# Mutating a minibinder against a Burkholderiaceae SH3 domain-containing protein

The target is an SH3 domain-containing protein from Burkholderiaceae.

Target sequence: MKRIGLAMVAVLAVTSSIHTTVSADELRSGVYALRSIPGAQLDYRTLYLVVNNGNVTGFFDNPSTAPAANNPDRDPTCRFLLRSTSVTRNEVDFATQFSGDRGEPISVAASAKGVWSVRVNGDLPNCDVPTISTGDSLTFSAARSWIGFASITSRRARLYSKPEDSAITKAYLVKDDVAAVLVRNGDWVQIDYFASGTDLVRWIKRADLQMD

Starting binder: MEIELVESDDEIIIYFYNDDGIPVSIRLYLDDEGDLVVEHEVRGRIRVLYFDLSDEEIKEVFREVREELR

Predicted starting complex, target first:
């Protein structure tokens, strides 16, 4: 009886530490669908998240406002970065960062299994289409192995098939384009240029981008 | 497979349904500097790439796309 009781206490102590694991275990690096009304019409708003070392970074994109070179009616301010300021078991608070501007704080809190609700404390900068509003729901769509985000700072940032000069391609990204980071290797960065549910994995020079 | 082609001298738009019945568009056009831009849209999500091609290479791309889809 005494030996069994001590063993059960030790097991309970171990199981209690398991129950206190990081709540960010439910948030994963990857692609999240953002919806104003669960199950409603198609809403293409997407939140891309990276969970890394207890921090969460994000990129919001409403694709109906995605920039195009010859479409001046598209508003690039409907794309912005998020950086966690607080991570708790059930809630992540973000500061938002718009191109050249500061946005309002956003909170993402667990509301049901696999569903998070969004709260905005204030008003986000307007676009021609919705950004993020209090009451929006967030659901996981796809996992990714991203370690961060990067913004292109050069006017033309050439893509490479390998981390070497001779592997240069004809393709390039432009200033303010956002990609996820996969690998950092000296003067080279492997990126995932995500969009349309597909990934383009390429190398780019570190000098052509600013990470997080 | 049904493909709709919308074209002009400086722009090609290709509309089709993929194997899952989802509408897809691919738009080829020139930016203000004359570089080729390719947009790939699926379910409202757009991938944009720029290509540093010569005028002759761009004409060949447009010619090949038009011939493939006629």
């Amino acid at each position: 009886m005494k030996r069994i009781g001590l063993a059960m206490v030790a097991v309970l102590a171990v199981t209690s530490s398991i129950h206190t694991t990081v709540s960010a275990d439910e948030l994963r690096s990857g692609v999240y669908a953002l919806r104003s009304i669960p199950g409603a019409q198609l809403d293409y708003r997407t939140l891309y998240l990276v969970v890394n070392n207890g921090n969460v970074t994000g990129f919001f994109d409403n694709p109906s406002t995605a920039p195009a070179a010859n479409n001046p009616d598209r508003d690039p301010t409907c794309r912005f970065l998020l950086r966690s300021t607080s991570v708790t078991r059930n809630e992540v608070d973000f500061a938002t960062q718009f191109s050249g501007d500061r946005g309002e704080p956003i909170s993402v809190a667990a509301s049901a299994k696999g569903v998070w609700s969004v709260r905005v404390n204030g008003d986000l900068p307007n676009c021609d289409v919705p950004t993020i509003s209090t009451g929006d729901s967030l659901t996981f769509s796809a996992a990714r192995s991203w370690i961060g985000f990067a913004s292109i700072t050069s006017r033309r940032a050439r893509l490479y098939s390998k981390p070497e000069d001779s592997a240069i391609t004809k393709a390039y990204l432009v200033k303010d384009d956002v990609a996820a980071v996969l690998v950092r290797n000296g003067d080279w960065v492997q990126i995932d240029y995500f969009a349309s549910g597909t990934d383009l994995v390429r190398w780019i020079k570190r000098a052509d981008l600013q990470m997080d | 497979m049904e493909i709709e082609l919308v074209e002009s001298d400086d722009e090609i738009i290709i509309y089709f349904y993929n194997d899952d019945g989802i509408p897809v568009s691919i738009r080829l056009y020139l930016d203000d500097e004359g570089d080729l831009v390719v947009e790939h849209e699926v379910r409202g999500r757009i991938r944009v790439l720029y290509f540093d091609l010569s005028d002759e290479e761009i004409k060949e791309v447009f010619r090949e796309v038009r011939e493939e889809l006629r």

All structures and binding effects described here are computed predictions, not experimental findings.

## Variant 1

Could L30M+L53I cost the binder some of its grip on the target?

Result: Yes, the predicted grip loosens greatly, and the starting design remains the reference. The binder's loop residue Leu53 rests against target Lys170, a contact that the β-branched Ile53 loses. Strand position 30 has no steady target contact as Leu or Met, so any effect there is probably indirect.

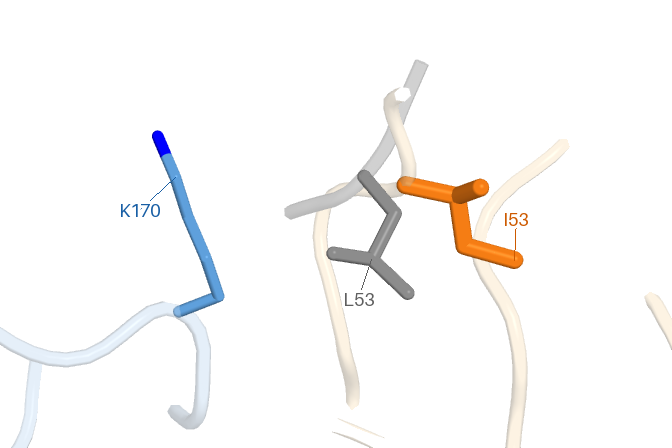
L53I beside target Lys170, with the old side chain in gray, the new one in orange and target residues in blue. Throughout, dashed lines are the polar contacts of just the one model drawn; a bond that most other predictions lack is treated as absent in the text.

## Variant 2

Following G44K, how does the binder's predicted binding compare with the reference?

Result: It is predicted to bind better and becomes the reference. The binder's loop residue Gly44 only grazes target Tyr44, Pro63 and Ser64, whereas Lys44 lies against Tyr44 and Pro63. Lysine's long hydrocarbon stem probably covers ring surfaces that glycine leaves bare.

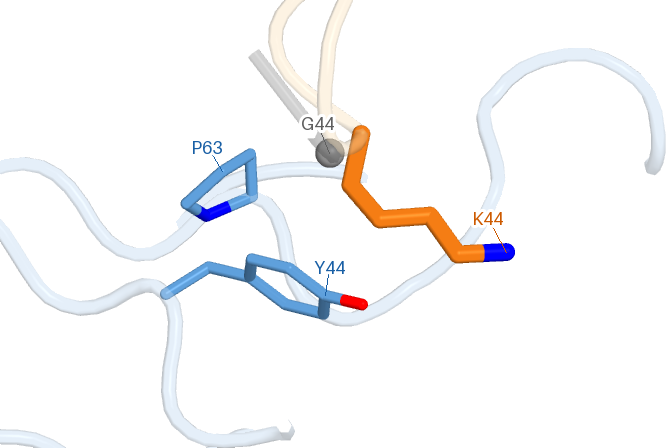
G44K with target Tyr44 and Pro63.

## Variant 3

Is H40E a predicted upgrade?

Result: No, a large downgrade, and it is dropped. On the binder's fourth strand, His40 hydrogen-bonds to target Ser196. With Glu40, no reliable bound arrangement emerges. Glutamate can also accept hydrogen bonds, so the site may depend on something more particular to histidine, such as its ring.

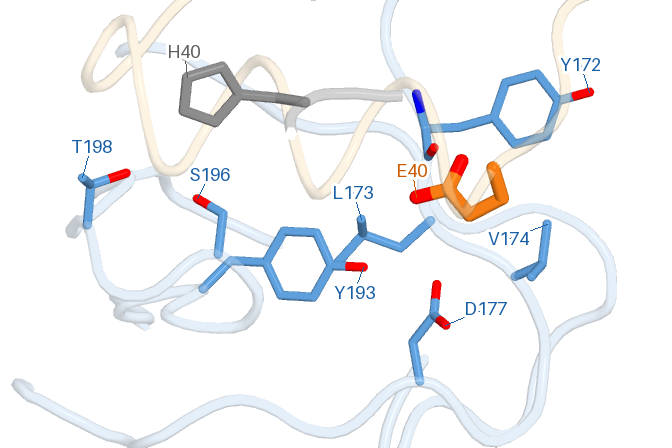
H40E overlaid on the reference pose, near target Tyr193, Ser196 and Thr198.

## Variant 4

What happens to predicted binding if we go with K44R+R47Y?

Result: It gets weaker, so the reference stands. Binder Arg44 keeps target Tyr44 but loses Pro63. On the binder's fifth strand, Tyr47 retains arginine's packing against target Tyr193, Ala195 and Ser196, but gives up Leu200 and the hydrogen bond to Thr198. Binder Asp52 also slips off target Tyr172. Either mutation could be responsible.

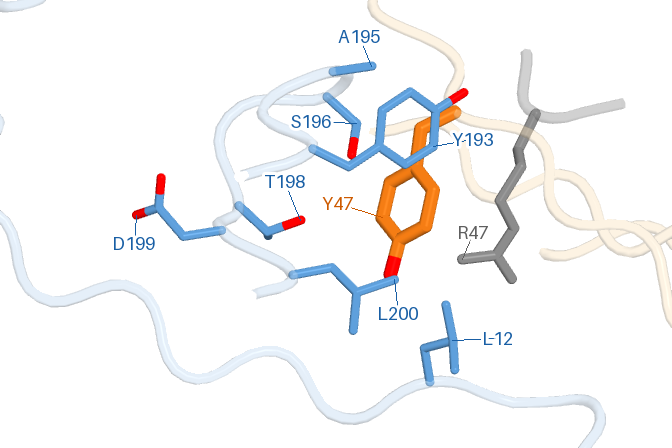
R47Y among target Tyr193, Ala195, Ser196, Thr198 and Leu200.

## Variant 5

Would ordering V48M+F51Y be expected to give me a better binder than I have now?

Result: No, a far worse one in the prediction, so neither mutation is kept. In the reference's fifth strand, Val48 makes a backbone hydrogen bond to target Tyr193, and Phe51 sits against target Lys170 and Ala171. The variant cannot be placed with confidence, which leaves the cause unclear.

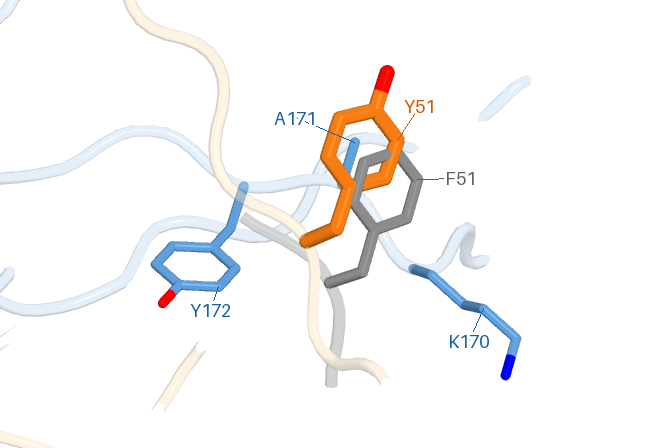
F51Y near target Lys170, Ala171 and Tyr172.

## Variant 6

Could L49Y loosen the binder's hold on the target?

Result: Yes, the modelled hold loosens sharply, and Leu49 stays. Like leucine, the binder's Tyr49 touches target Tyr193 and Leu200, but the whole binder shifts. Its Phe51 loses target Lys170, while its Asp52 gains a salt bridge to target Arg156. The bulky ring seems to fit only by displacing the binder.

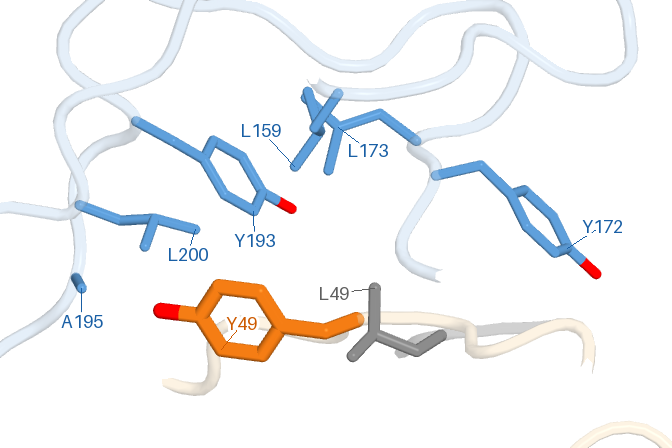
L49Y among target Tyr172, Tyr193 and Leu200.

## Variant 7

With V42A+E57A, how does predicted binding compare with the reference?

Result: It is far worse, and both mutations are discarded. Binder strand position 42 only brushes target Ser196, as Val or Ala. Binder helix residue Glu57 has a marginal contact with target Lys170, which Ala57 lacks. These small changes do not explain so large a drop.

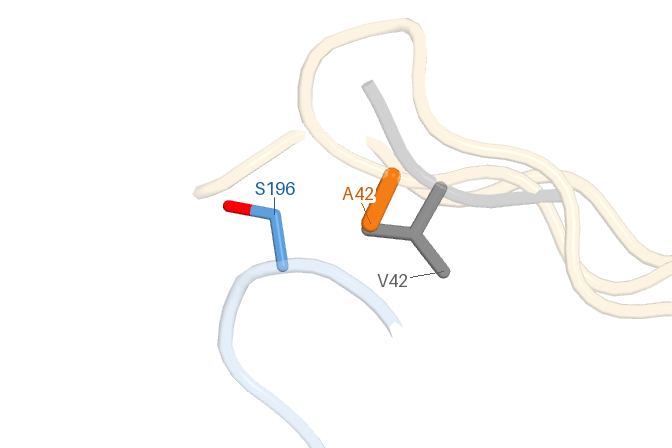
V42A beside target Ser196.

## Variant 8

Is F51M+L53Y an upgrade in the model?

Result: No, a steep predicted downgrade, leaving the reference unchanged. Binder Phe51 and Leu53 both lie against target Lys170, with Phe51 also covering Ala171. After the swap there is no trustworthy pose. This patch may need particular hydrophobic shapes, though the two effects cannot be separated.

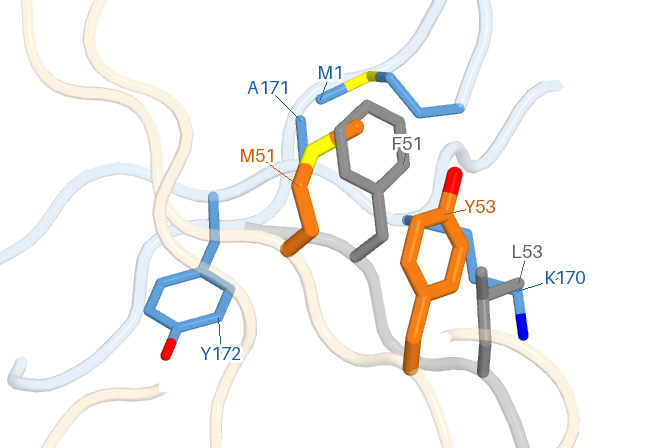
F51M+L53Y near target Lys170, Ala171 and Tyr172.

## Variant 9

What happens to predicted binding with H40N?

Result: It gets much weaker, so His40 stays. Asparagine can mimic some of histidine's hydrogen bonding and might replace the binder's link to target Ser196, yet the pose becomes uncertain. Since neutral Asn fares as poorly as Glu, the missing ring is a likelier explanation than charge alone.

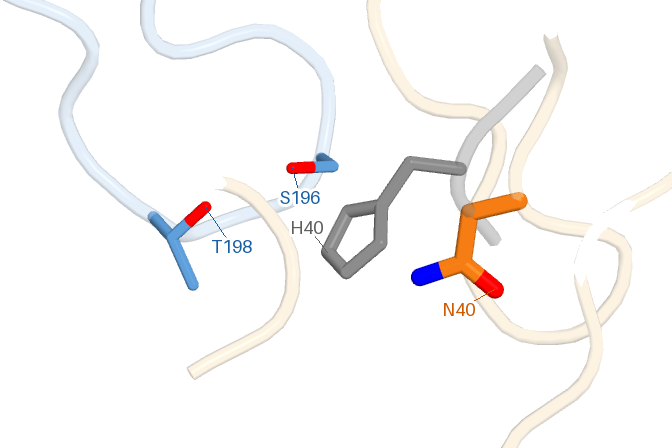
H40N overlaid on the reference pose, beside target Ser196 and Thr198.

## Variant 10

Would ordering R47Q+L49V be expected to give me a better binder?

Result: Yes, a better predicted binder, and the new reference. Binder Gln47 gives up target Ser196, Thr198 and Leu200, but stays against Tyr193 and Ala195 and hydrogen-bonds to the Tyr193 backbone. Binder Val49 keeps Tyr193 and releases Leu200. The binder's Arg45 also gains a salt bridge to target Asp61. Smaller side chains may let the strand settle more comfortably, although neither mutation can be credited alone.

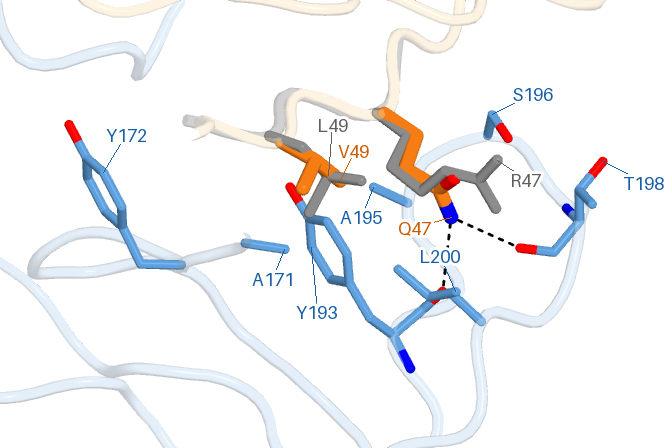
R47Q+L49V near target Tyr193, Ala195, Thr198 and Leu200.

## Variant 11

Could Q47E+V49I cost the binder some of its grip?

Result: Yes, the predicted grip loosens, so Gln47 and Val49 remain. The pose shifts, and binder Ile49 reaches target Ala171 and Leu200 as well as Tyr193. Binder Glu47 adds packing on target Phe194 and trades the backbone hydrogen bond with Tyr193 for one with Ala195. Broader contact does not help here, perhaps because glutamate lacks glutamine's hydrogen-bond donor or because isoleucine crowds the site.

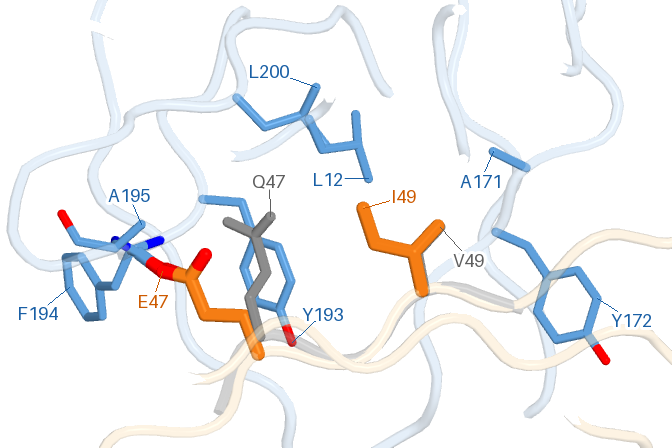
Q47E+V49I, with the earlier binder overlaid on the new pose, near target Ala171, Tyr193, Phe194, Ala195 and Leu200.

## Variant 12

Following R45K+D52E, how does predicted binding compare with the reference?

Result: It is comparable, and the reference stands. On the binder's fifth strand, Arg45 hydrogen-bonds to target Thr46, Tyr48 and the Tyr44 backbone, pairs with Asp61, and touches Pro63 and Ser196. Lys45 keeps only the backbone bond and packing against Thr46 and Ser196.

In the binder's loop, Glu52 preserves aspartate's salt bridge to target Arg158 and backbone bond to Lys170. It adds a salt bridge to Arg156 but loses packing on Arg158 and Tyr172. Gains and losses may cancel, or both may matter little.

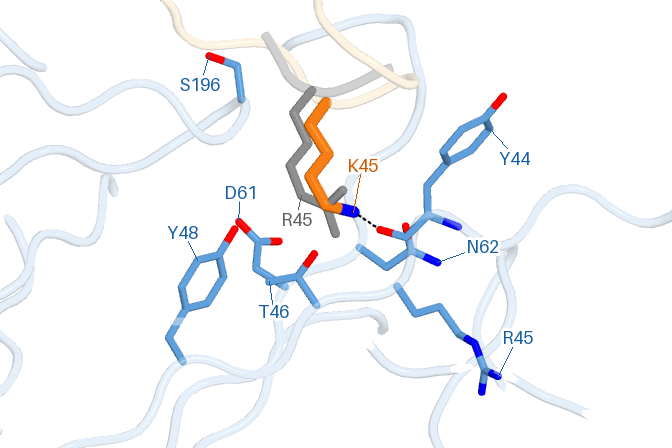
R45K near target Tyr44, Thr46, Tyr48, Asp61 and Ser196.

## Variant 13

Is R45E+F51Y a predicted upgrade?

Result: No, more of a sidegrade, and it is not kept. Binder Glu45 loses the salt bridge to target Asp61 but hydrogen-bonds to Tyr48 and Ser196, suggesting that a positive charge is dispensable here. Binder Gln47 loses its packing on target Ala195.

Binder Tyr51 rests on target Ala171 as Phe51 does. Tyrosine is thus tolerated in this setting, which casts suspicion on V48M in variant 5, although the reference has since changed.

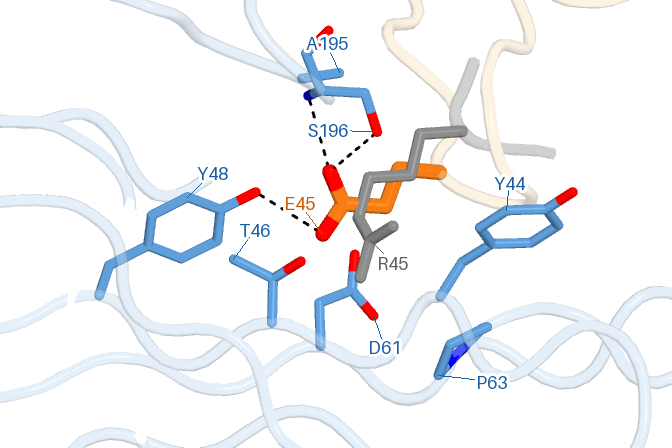
R45E near target Tyr48, Asp61 and Ser196.

## Variant 14

What happens to predicted binding if we go with Q47I+F51N?

Result: It gets much weaker, and the reference is retained. No dependable pose is found. Binder Ile47 has no amide to hydrogen-bond with the target's Tyr193 backbone, and binder Asn51 puts a small polar group where a ring covered target Ala171. Either change could be damaging.

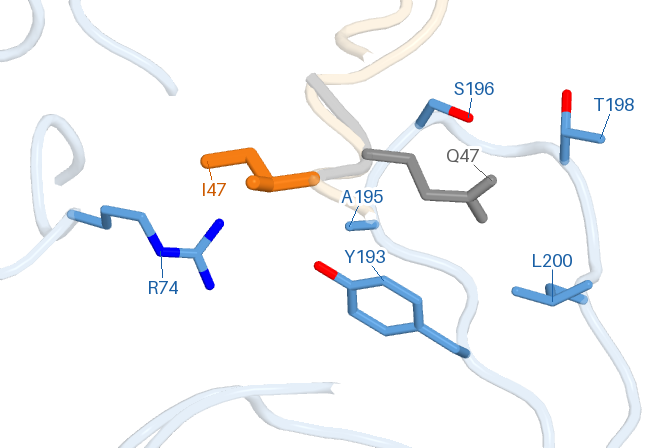
Q47I overlaid on the reference pose, near target Tyr193 and Ala195.

## Variant 15

Would ordering R45H+V48R be expected to give me a better binder than I have now?

Result: Yes, a better predicted binder, which becomes the reference. Binder His45 keeps hydrogen bonds to target Thr46 and the Tyr44 backbone, along with packing on Pro63 and Ser196. It loses Tyr48, and meets Asp61 through a hydrogen bond and packing in place of the salt bridge. Binder Arg48 keeps the backbone bond to target Tyr193 but loses valine's contact with Arg74.

The pose shifts, and binder Leu28, Val38 and Phe51 now meet target Val9, Leu12 and Met8, respectively. This hydrophobic contact with the target's N-terminal helix may explain the gain, but it cannot be assigned to either mutation.

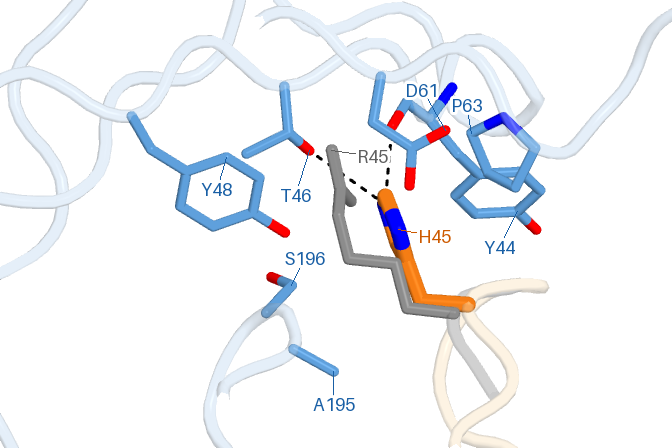
R45H, with the earlier binder overlaid on the new pose, near target Tyr44, Thr46, Asp61, Pro63 and Ser196.

## The final design

Variant 15 is the best overall, carrying G44K+R45H+R47Q+V48R+L49V. It is predicted to bind far better than the starting design, with a confidently modelled interface.

Final binder: MEIELVESDDEIIIYFYNDDGIPVSIRLYLDDEGDLVVEHEVRKHIQRVYFDLSDEEIKEVFREVREELR

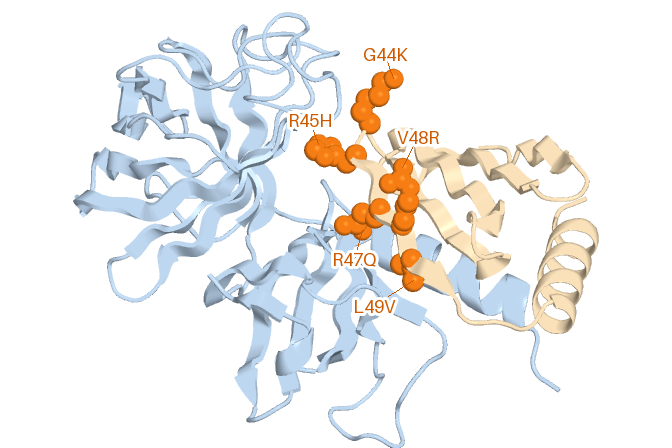
The final complex, with the target in pale blue, the binder in pale orange and side chains that differ from the start as orange spheres.

## What this target wants

The predictions favor a binder strand anchored by backbone hydrogen bonds, from positions 48 and 50 to target Tyr193 and Tyr172, and from neighboring loop position 52 to target Lys170. Along it, they favor the Gln47 and compact Val49 pairing against target Tyr193, and an aromatic ring at 51 over target Ala171. Nearby, they favor binder His40 and Leu53, plus Lys44 against target Tyr44 and Pro63. Binder position 45 tolerates varied polar side chains, with histidine in the best design.

Acidic binder residues 33, 35 and 52 complement target Arg155, Arg156 and Arg158. Hydrophobic binder residues, including Leu28, Val38, Phe51 and Val61, cover the target's N-terminal helix.

The clearest things to avoid, according to the predictions, are Glu or Asn at binder position 40 and a bulky tyrosine at 49. Replacing Leu53 or removing the ring at 51 also looks risky, although those changes appear only in paired mutations.